Designing a minibinder against HD1

A helical phenylalanine stands out on HD1 from Hepatospora eriocheir: two helices of the starting binder, a three-helix protein of 64 residues, meet over it.

Target sequence: MIYQIFERLRNIYKIKQLTRESILKISSVVNSSESTPLIIKYAKTKILEIENKAVNNITGQINSLLIPFIRGTKHNEIRRPKRFSKNVIDILNESFAKSDYPSYEEKIKLANLCLVTLRQVNSWFINKRNRMKKLHNKDFFDKY

Starting binder: MKKEAKELAEKILEIAKLMHEGKKPSPELMRREVKAFNDARNNYSYEQRKQFKKYLLEEIKKGL

That target residue, Phe69, forms a nonpolar patch with Leu66 and Ile70, while the binder's first helix lies along target Phe6, Leu9 and Tyr13. All structures and effects on binding here are computed predictions, not measurements. Each step mutates the current lead, initially the starting binder.

Step 1. What do F37D and K61E do? Result: The variant ranks lower and is dropped. Binder Phe37, on helix 2, covers target Met1, Ile2, Leu66 and Phe69, whereas aspartate only grazes Phe69. Glutamate at 61 largely lets go of target Thr59. A charge probably suits the nonpolar patch poorly, though either mutation could contribute.

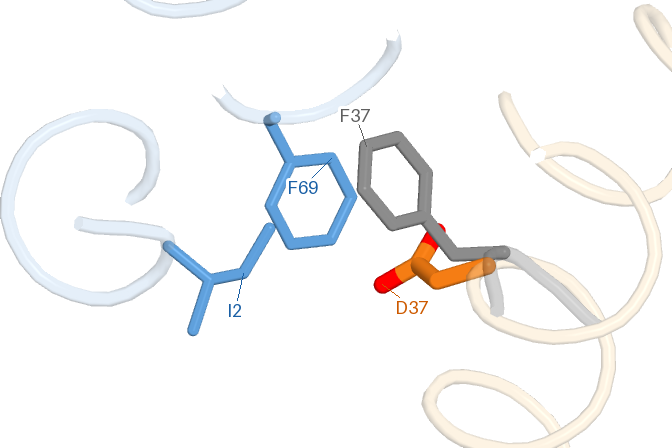
F37D beside target Ile2 and Phe69, with the old side chain gray, the new one orange and target residues blue. The close-ups each come from a single predicted structure, whose polar contacts are dashed; some don't hold up in repeat predictions, and the text doesn't count them.

Step 2. How do F37H and K53V fare? Result: The pair is predicted to be harmless but no better, so the current lead stays. Histidine keeps only target Phe69. Valine, on helix 3, gives up a hydrogen bond to target Asn63 and adds Phe69 to its contacts with Leu66 and Ile70. Loss and gain may cancel.

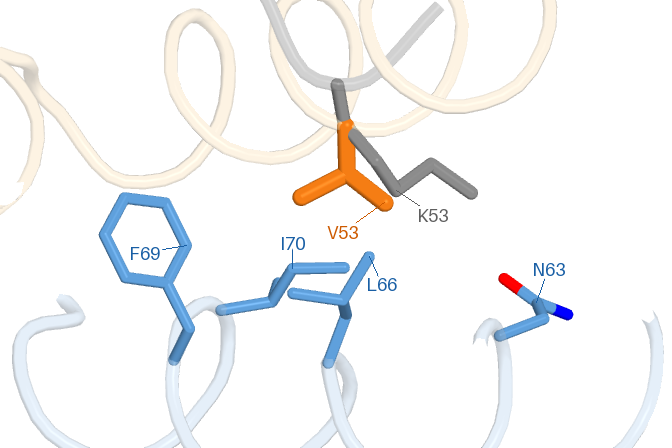
K53V with target Asn63, Leu66, Phe69 and Ile70.

Step 3. What about L13Q, L56Q and L64W? Result: The modelled interface deteriorates sharply, leaving no reliable placement for the binder. The original leucines meet target Leu9, Leu66 (faintly), and Ile12 with Tyr13, respectively. Polar glutamines may disturb nonpolar packing, or tryptophan may be too bulky.

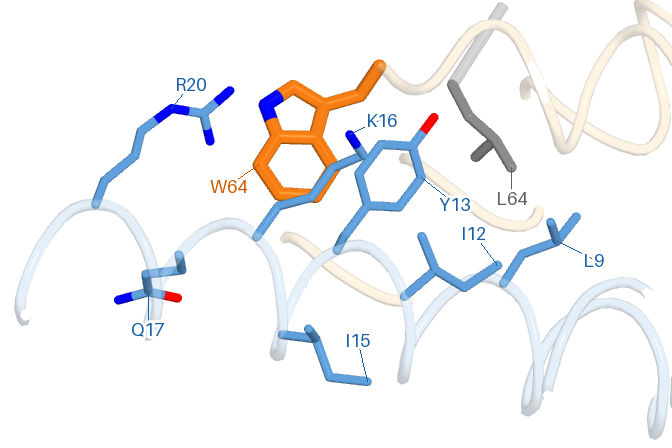
L64W near target Ile12, Tyr13 and Lys16.

Step 4. Does K50F make a difference? Result: The rank is essentially unchanged, and the mutation is not kept. This helix 3 position trades target Ile70 for Leu115, while binder Arg49 gains a salt bridge to target Glu77. Lysine seems dispensable here.

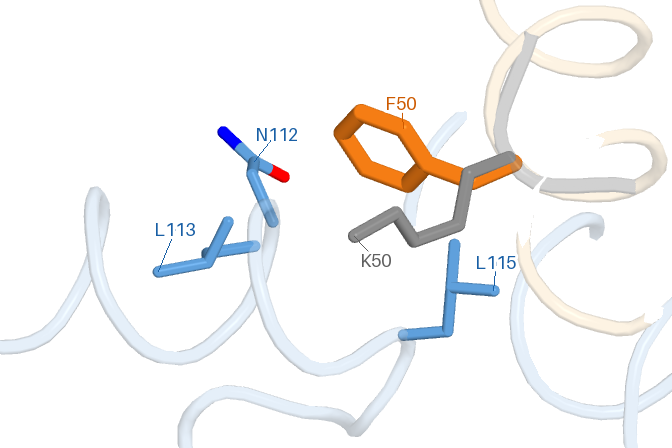
K50F near target Asn112, Leu113 and Leu115.

Step 5. What follows from F37W? Result: It is predicted to be helpful and enters the current lead. Tryptophan retains target Ile2, Leu66 and Phe69 but loses Met1, and binder Met30 leaves target Tyr3 and Phe6. The contacts alone do not explain the gain; the broader ring may fill the patch better.

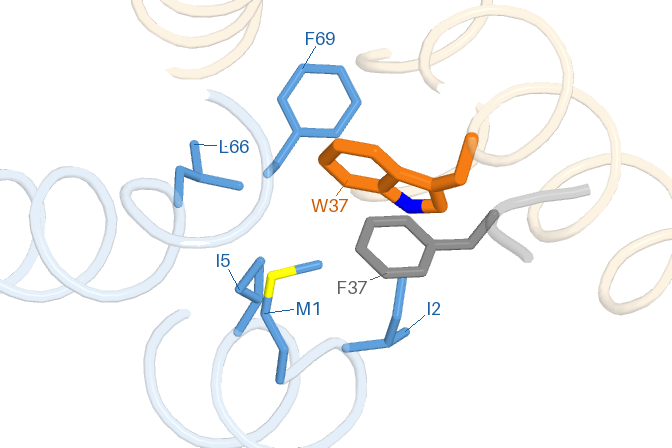
F37W among target Ile2, Leu66 and Phe69.

Step 6. How do L13V, K50P and L56E compare? Result: They rank far lower, with no trustworthy bound arrangement. The replaced residues touch target Leu9, Ile70 and, lightly, Leu66. Valine is shorter than leucine, proline disrupts helices and glutamate adds charge, so any could be responsible.

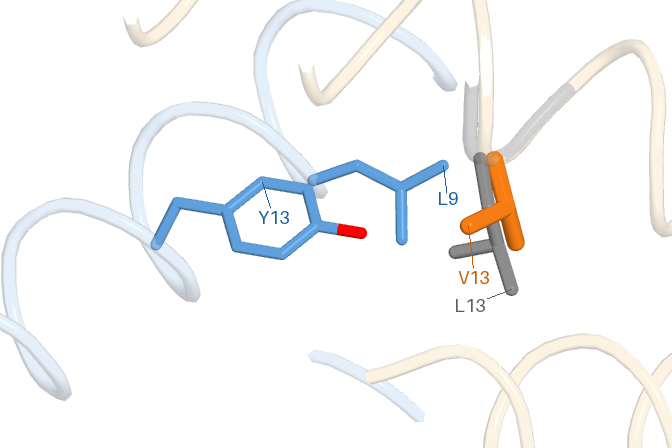
L13V beside target Leu9 and Tyr13.

Step 7. What happens with H20F, R41H and L57M? Result: The modelled interface improves, and all three are carried forward. On helix 1, Phe20 exchanges a hydrogen bond to target Gln17 for packing, keeps Tyr13 and Lys14, and adds Arg10. Binder His41 replaces a loosely engaged arginine, hydrogen-bonding to the backbone of target Gly72 and resting against Lys74. Binder Met57 extends its position's reach to target Thr59. Each plausibly improves the fit, but none is tested alone.

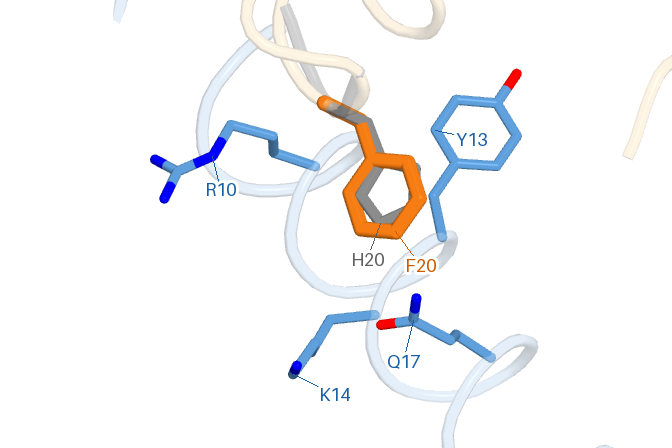
H20F with target Arg10, Tyr13, Lys14 and Gln17.

Step 8. What does L13G do? Result: It is predicted to weaken binding greatly, and the binder cannot be placed with confidence. Glycine removes the side chain that meets target Leu9 and makes the backbone more flexible, probably undermining helix 1.

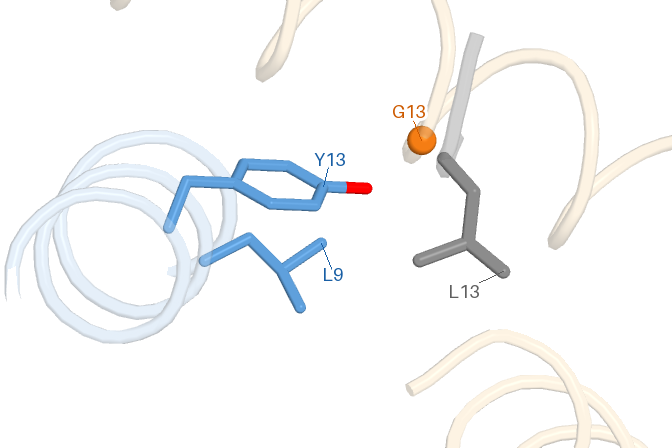
L13G beside target Leu9 and Tyr13.

Step 9. Where do F20E, Y46S and M57L rank? Result: Far below the current lead, without a dependable complex. The aromatic rings against target Tyr13 and Ile70 both disappear. Since Leu57 merely restores the starting residue, those losses are the likelier cause.

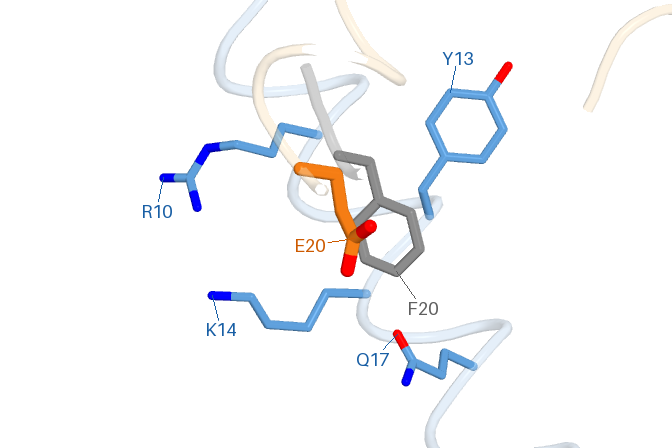
F20E with target Arg10, Tyr13, Lys14 and Gln17.

Step 10. What comes of V34S and K53V? Result: The pair is superior by the score and joins the current lead. Binder Ser34 hydrogen-bonds to target His75, where valine had no stable partner. Binder Val53 again trades the Asn63 bond for packing on target Phe69. Helix 1 contacts also change: Met19 moves from target Phe6 to Met1 and Leu115, and binder Leu13 leaves target Leu9. Neither this step nor step 2 isolates K53V, so credit remains unassigned.

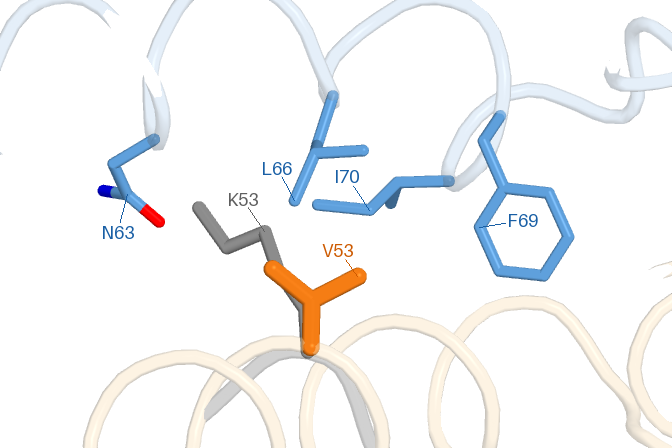
K53V with target Asn63, Leu66, Phe69 and Ile70.

Step 11. How about M19F and K50W? Result: Together they are predicted to be harmful. Binder Phe19 meets target Tyr3 and Phe6 instead of Met1 and Leu115, while tryptophan at 50 keeps target Ile70. Binder Gly22 loses its backbone hydrogen bond to target Asn112, and binder Trp37 loses target Ile2. These losses may outweigh the new packing.

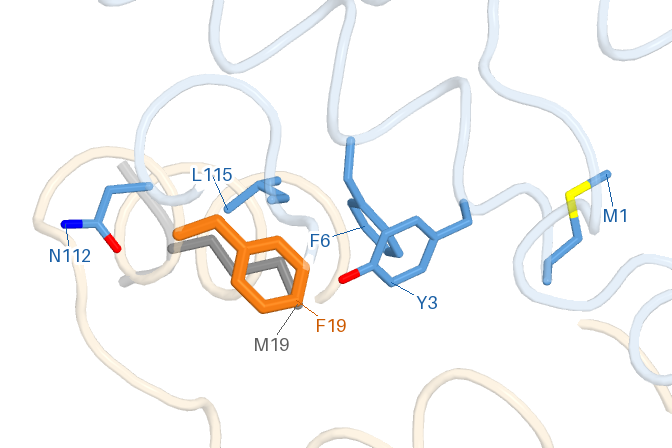
M19F among target Met1, Tyr3, Phe6 and Leu115.

Step 12. What is the effect of K50W, L56V and L64Y? Result: The variant is far inferior by the score. Position 50 keeps target Ile70, and position 56 loses its faint touch on Leu66. The binder's terminal Tyr64 leaves target Tyr13 but gains contacts, including hydrogen bonds to Lys16 and Thr59. Binder Ala16, meanwhile, loses target Phe6 and Tyr13. The tyrosine may displace helix 1, although the contacts hardly explain so large a fall.

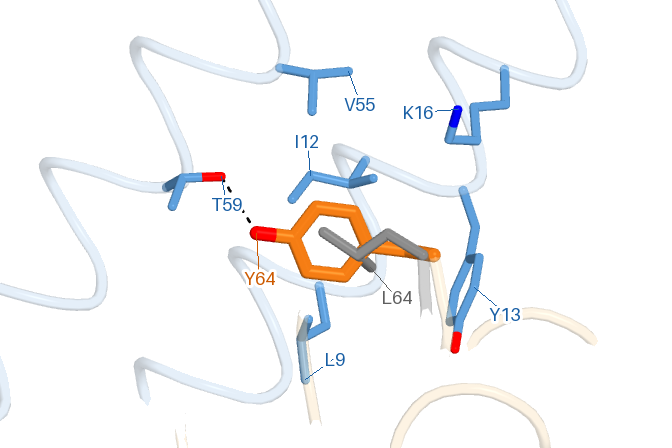
L64Y among target Ile12, Tyr13, Lys16 and Thr59.

Step 13. How does E33K fare? Result: It is predicted to weaken binding. Binder Glu33, on helix 2, lies against target Met1 and hydrogen-bonds to its backbone; lysine sits against Phe6 instead. Binder Met19 also loses target Met1 and Leu115. An acid probably suits the target's amino terminus better than a positive charge does.

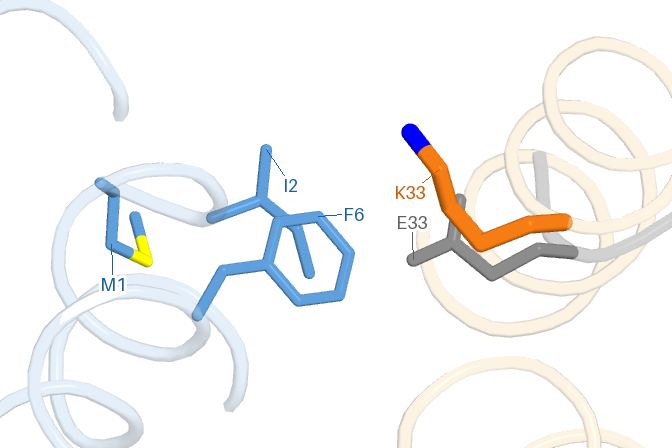
E33K near target Met1, Ile2 and Phe6.

Step 14. What do K24N, M30K and L64A bring? Result: The design ranks lower. Loop position 24 loses a marginal contact with target Asn112, and position 30 releases target Met1. Binder Ala64 makes a backbone hydrogen bond to target Lys16 but no longer covers Ile12 and Tyr13. Reduced nonpolar packing is a plausible cause.

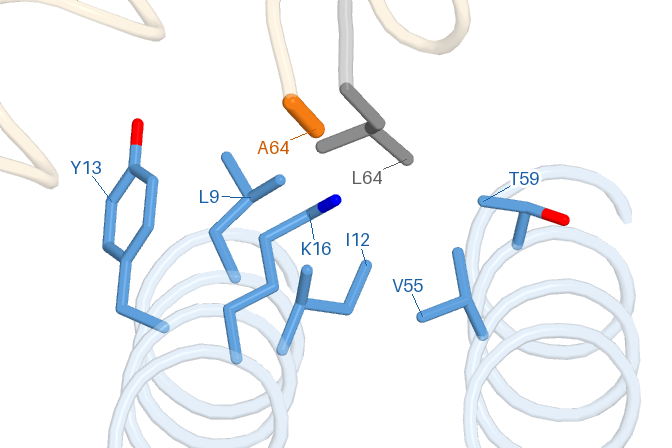
L64A near target Ile12, Tyr13 and Lys16.

Step 15. What happens with H41F and R49Y? Result: The modelled interface deteriorates severely, and the binder shifts. Its His41 and Arg49 hydrogen-bond to the target backbone at Gly72 and at Phe69 and Ile70, respectively. Phenylalanine only brushes target Asn122, while tyrosine bonds to the backbone of Leu66. The original bonds may help set the binder's position.

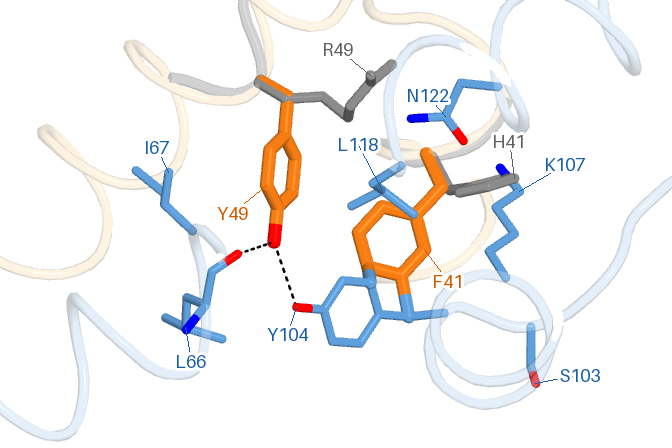
R49Y and H41F with target Leu66, Ile67 and Asn122.

Step 16. How do M30E and K61Y compare? Result: They are inferior by the score. Glutamate loses methionine's contact with target Met1, and tyrosine swaps packing against Thr59 for a hydrogen bond to Asn56. Binder Met19 also releases target Met1 and Leu115. The new bond apparently cannot compensate.

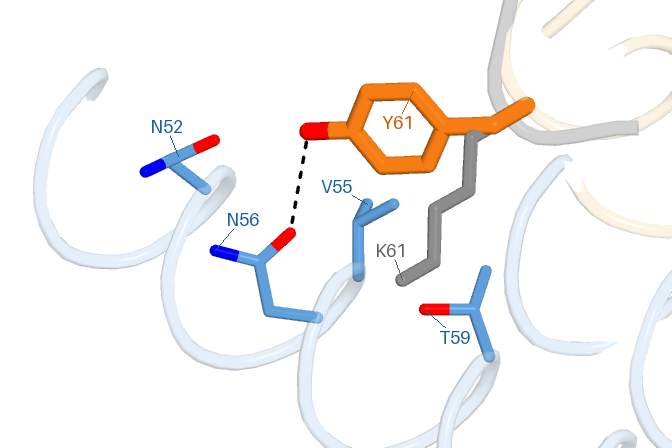
K61Y near target Val55, Asn56 and Thr59.

Step 17. What about R49V and L56H? Result: They are predicted to be very harmful, leaving the binder's placement uncertain. Valine cannot reproduce arginine's hydrogen bonds to the backbone of target Phe69 and Ile70. Binder Leu56 scarcely reaches target Leu66, so histidine there might instead disturb the binder's own packing.

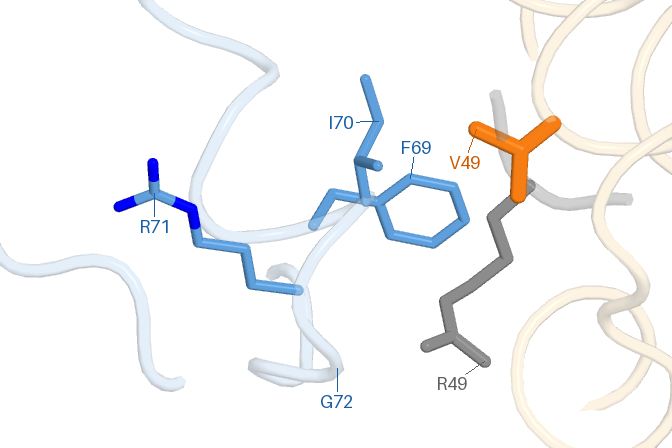
R49V beside target Phe69, Ile70, Arg71 and Gly72.

The best design comes from step 10 and ranks far higher than the start, with a confidently predicted interface. It carries H20F, V34S, F37W, R41H, K53V and L57M.

Final binder: MKKEAKELAEKILEIAKLMFEGKKPSPELMRRESKAWNDAHNNYSYEQRKQFVKYLMEEIKKGL

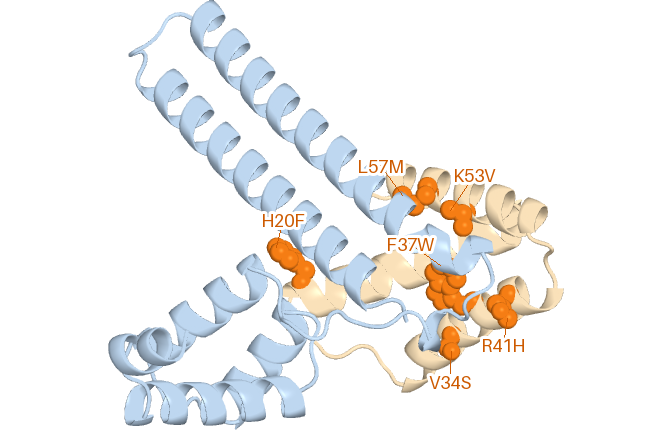
The final complex, with the target pale blue, the binder pale orange and side chains that differ from the start as orange spheres.

What does HD1 want from a binder? The predictions favor nonpolar cover over target Leu66, Phe69 and Ile70, supplied by binder Trp37, Tyr46, Phe52 and Val53, with Met57 alongside. Only F37W shows a benefit in isolation. On the target helix bearing Phe6 and Tyr13, they favor the binder's aromatic Phe20 together with Ile12, Ile15, Ala16 and Leu64, while binder Met19 and Met30 cover target Met1.

Around this packing, the favored design places hydrogen-bonding side chains: Glu33, His41 and Arg49 reach the target backbone, and Ser34 reaches target His75. The predictions argue most directly against glycine at binder position 13 and lysine at 33. With less certainty, because the mutations come in groups, they disfavor charges at 20, 30 and 37 and replacements of Arg49, Leu56 or Leu64. Every variant lacking binder Leu13 or Leu56 ranks far lower, so the predictions favor keeping both, even though they contribute little direct contact.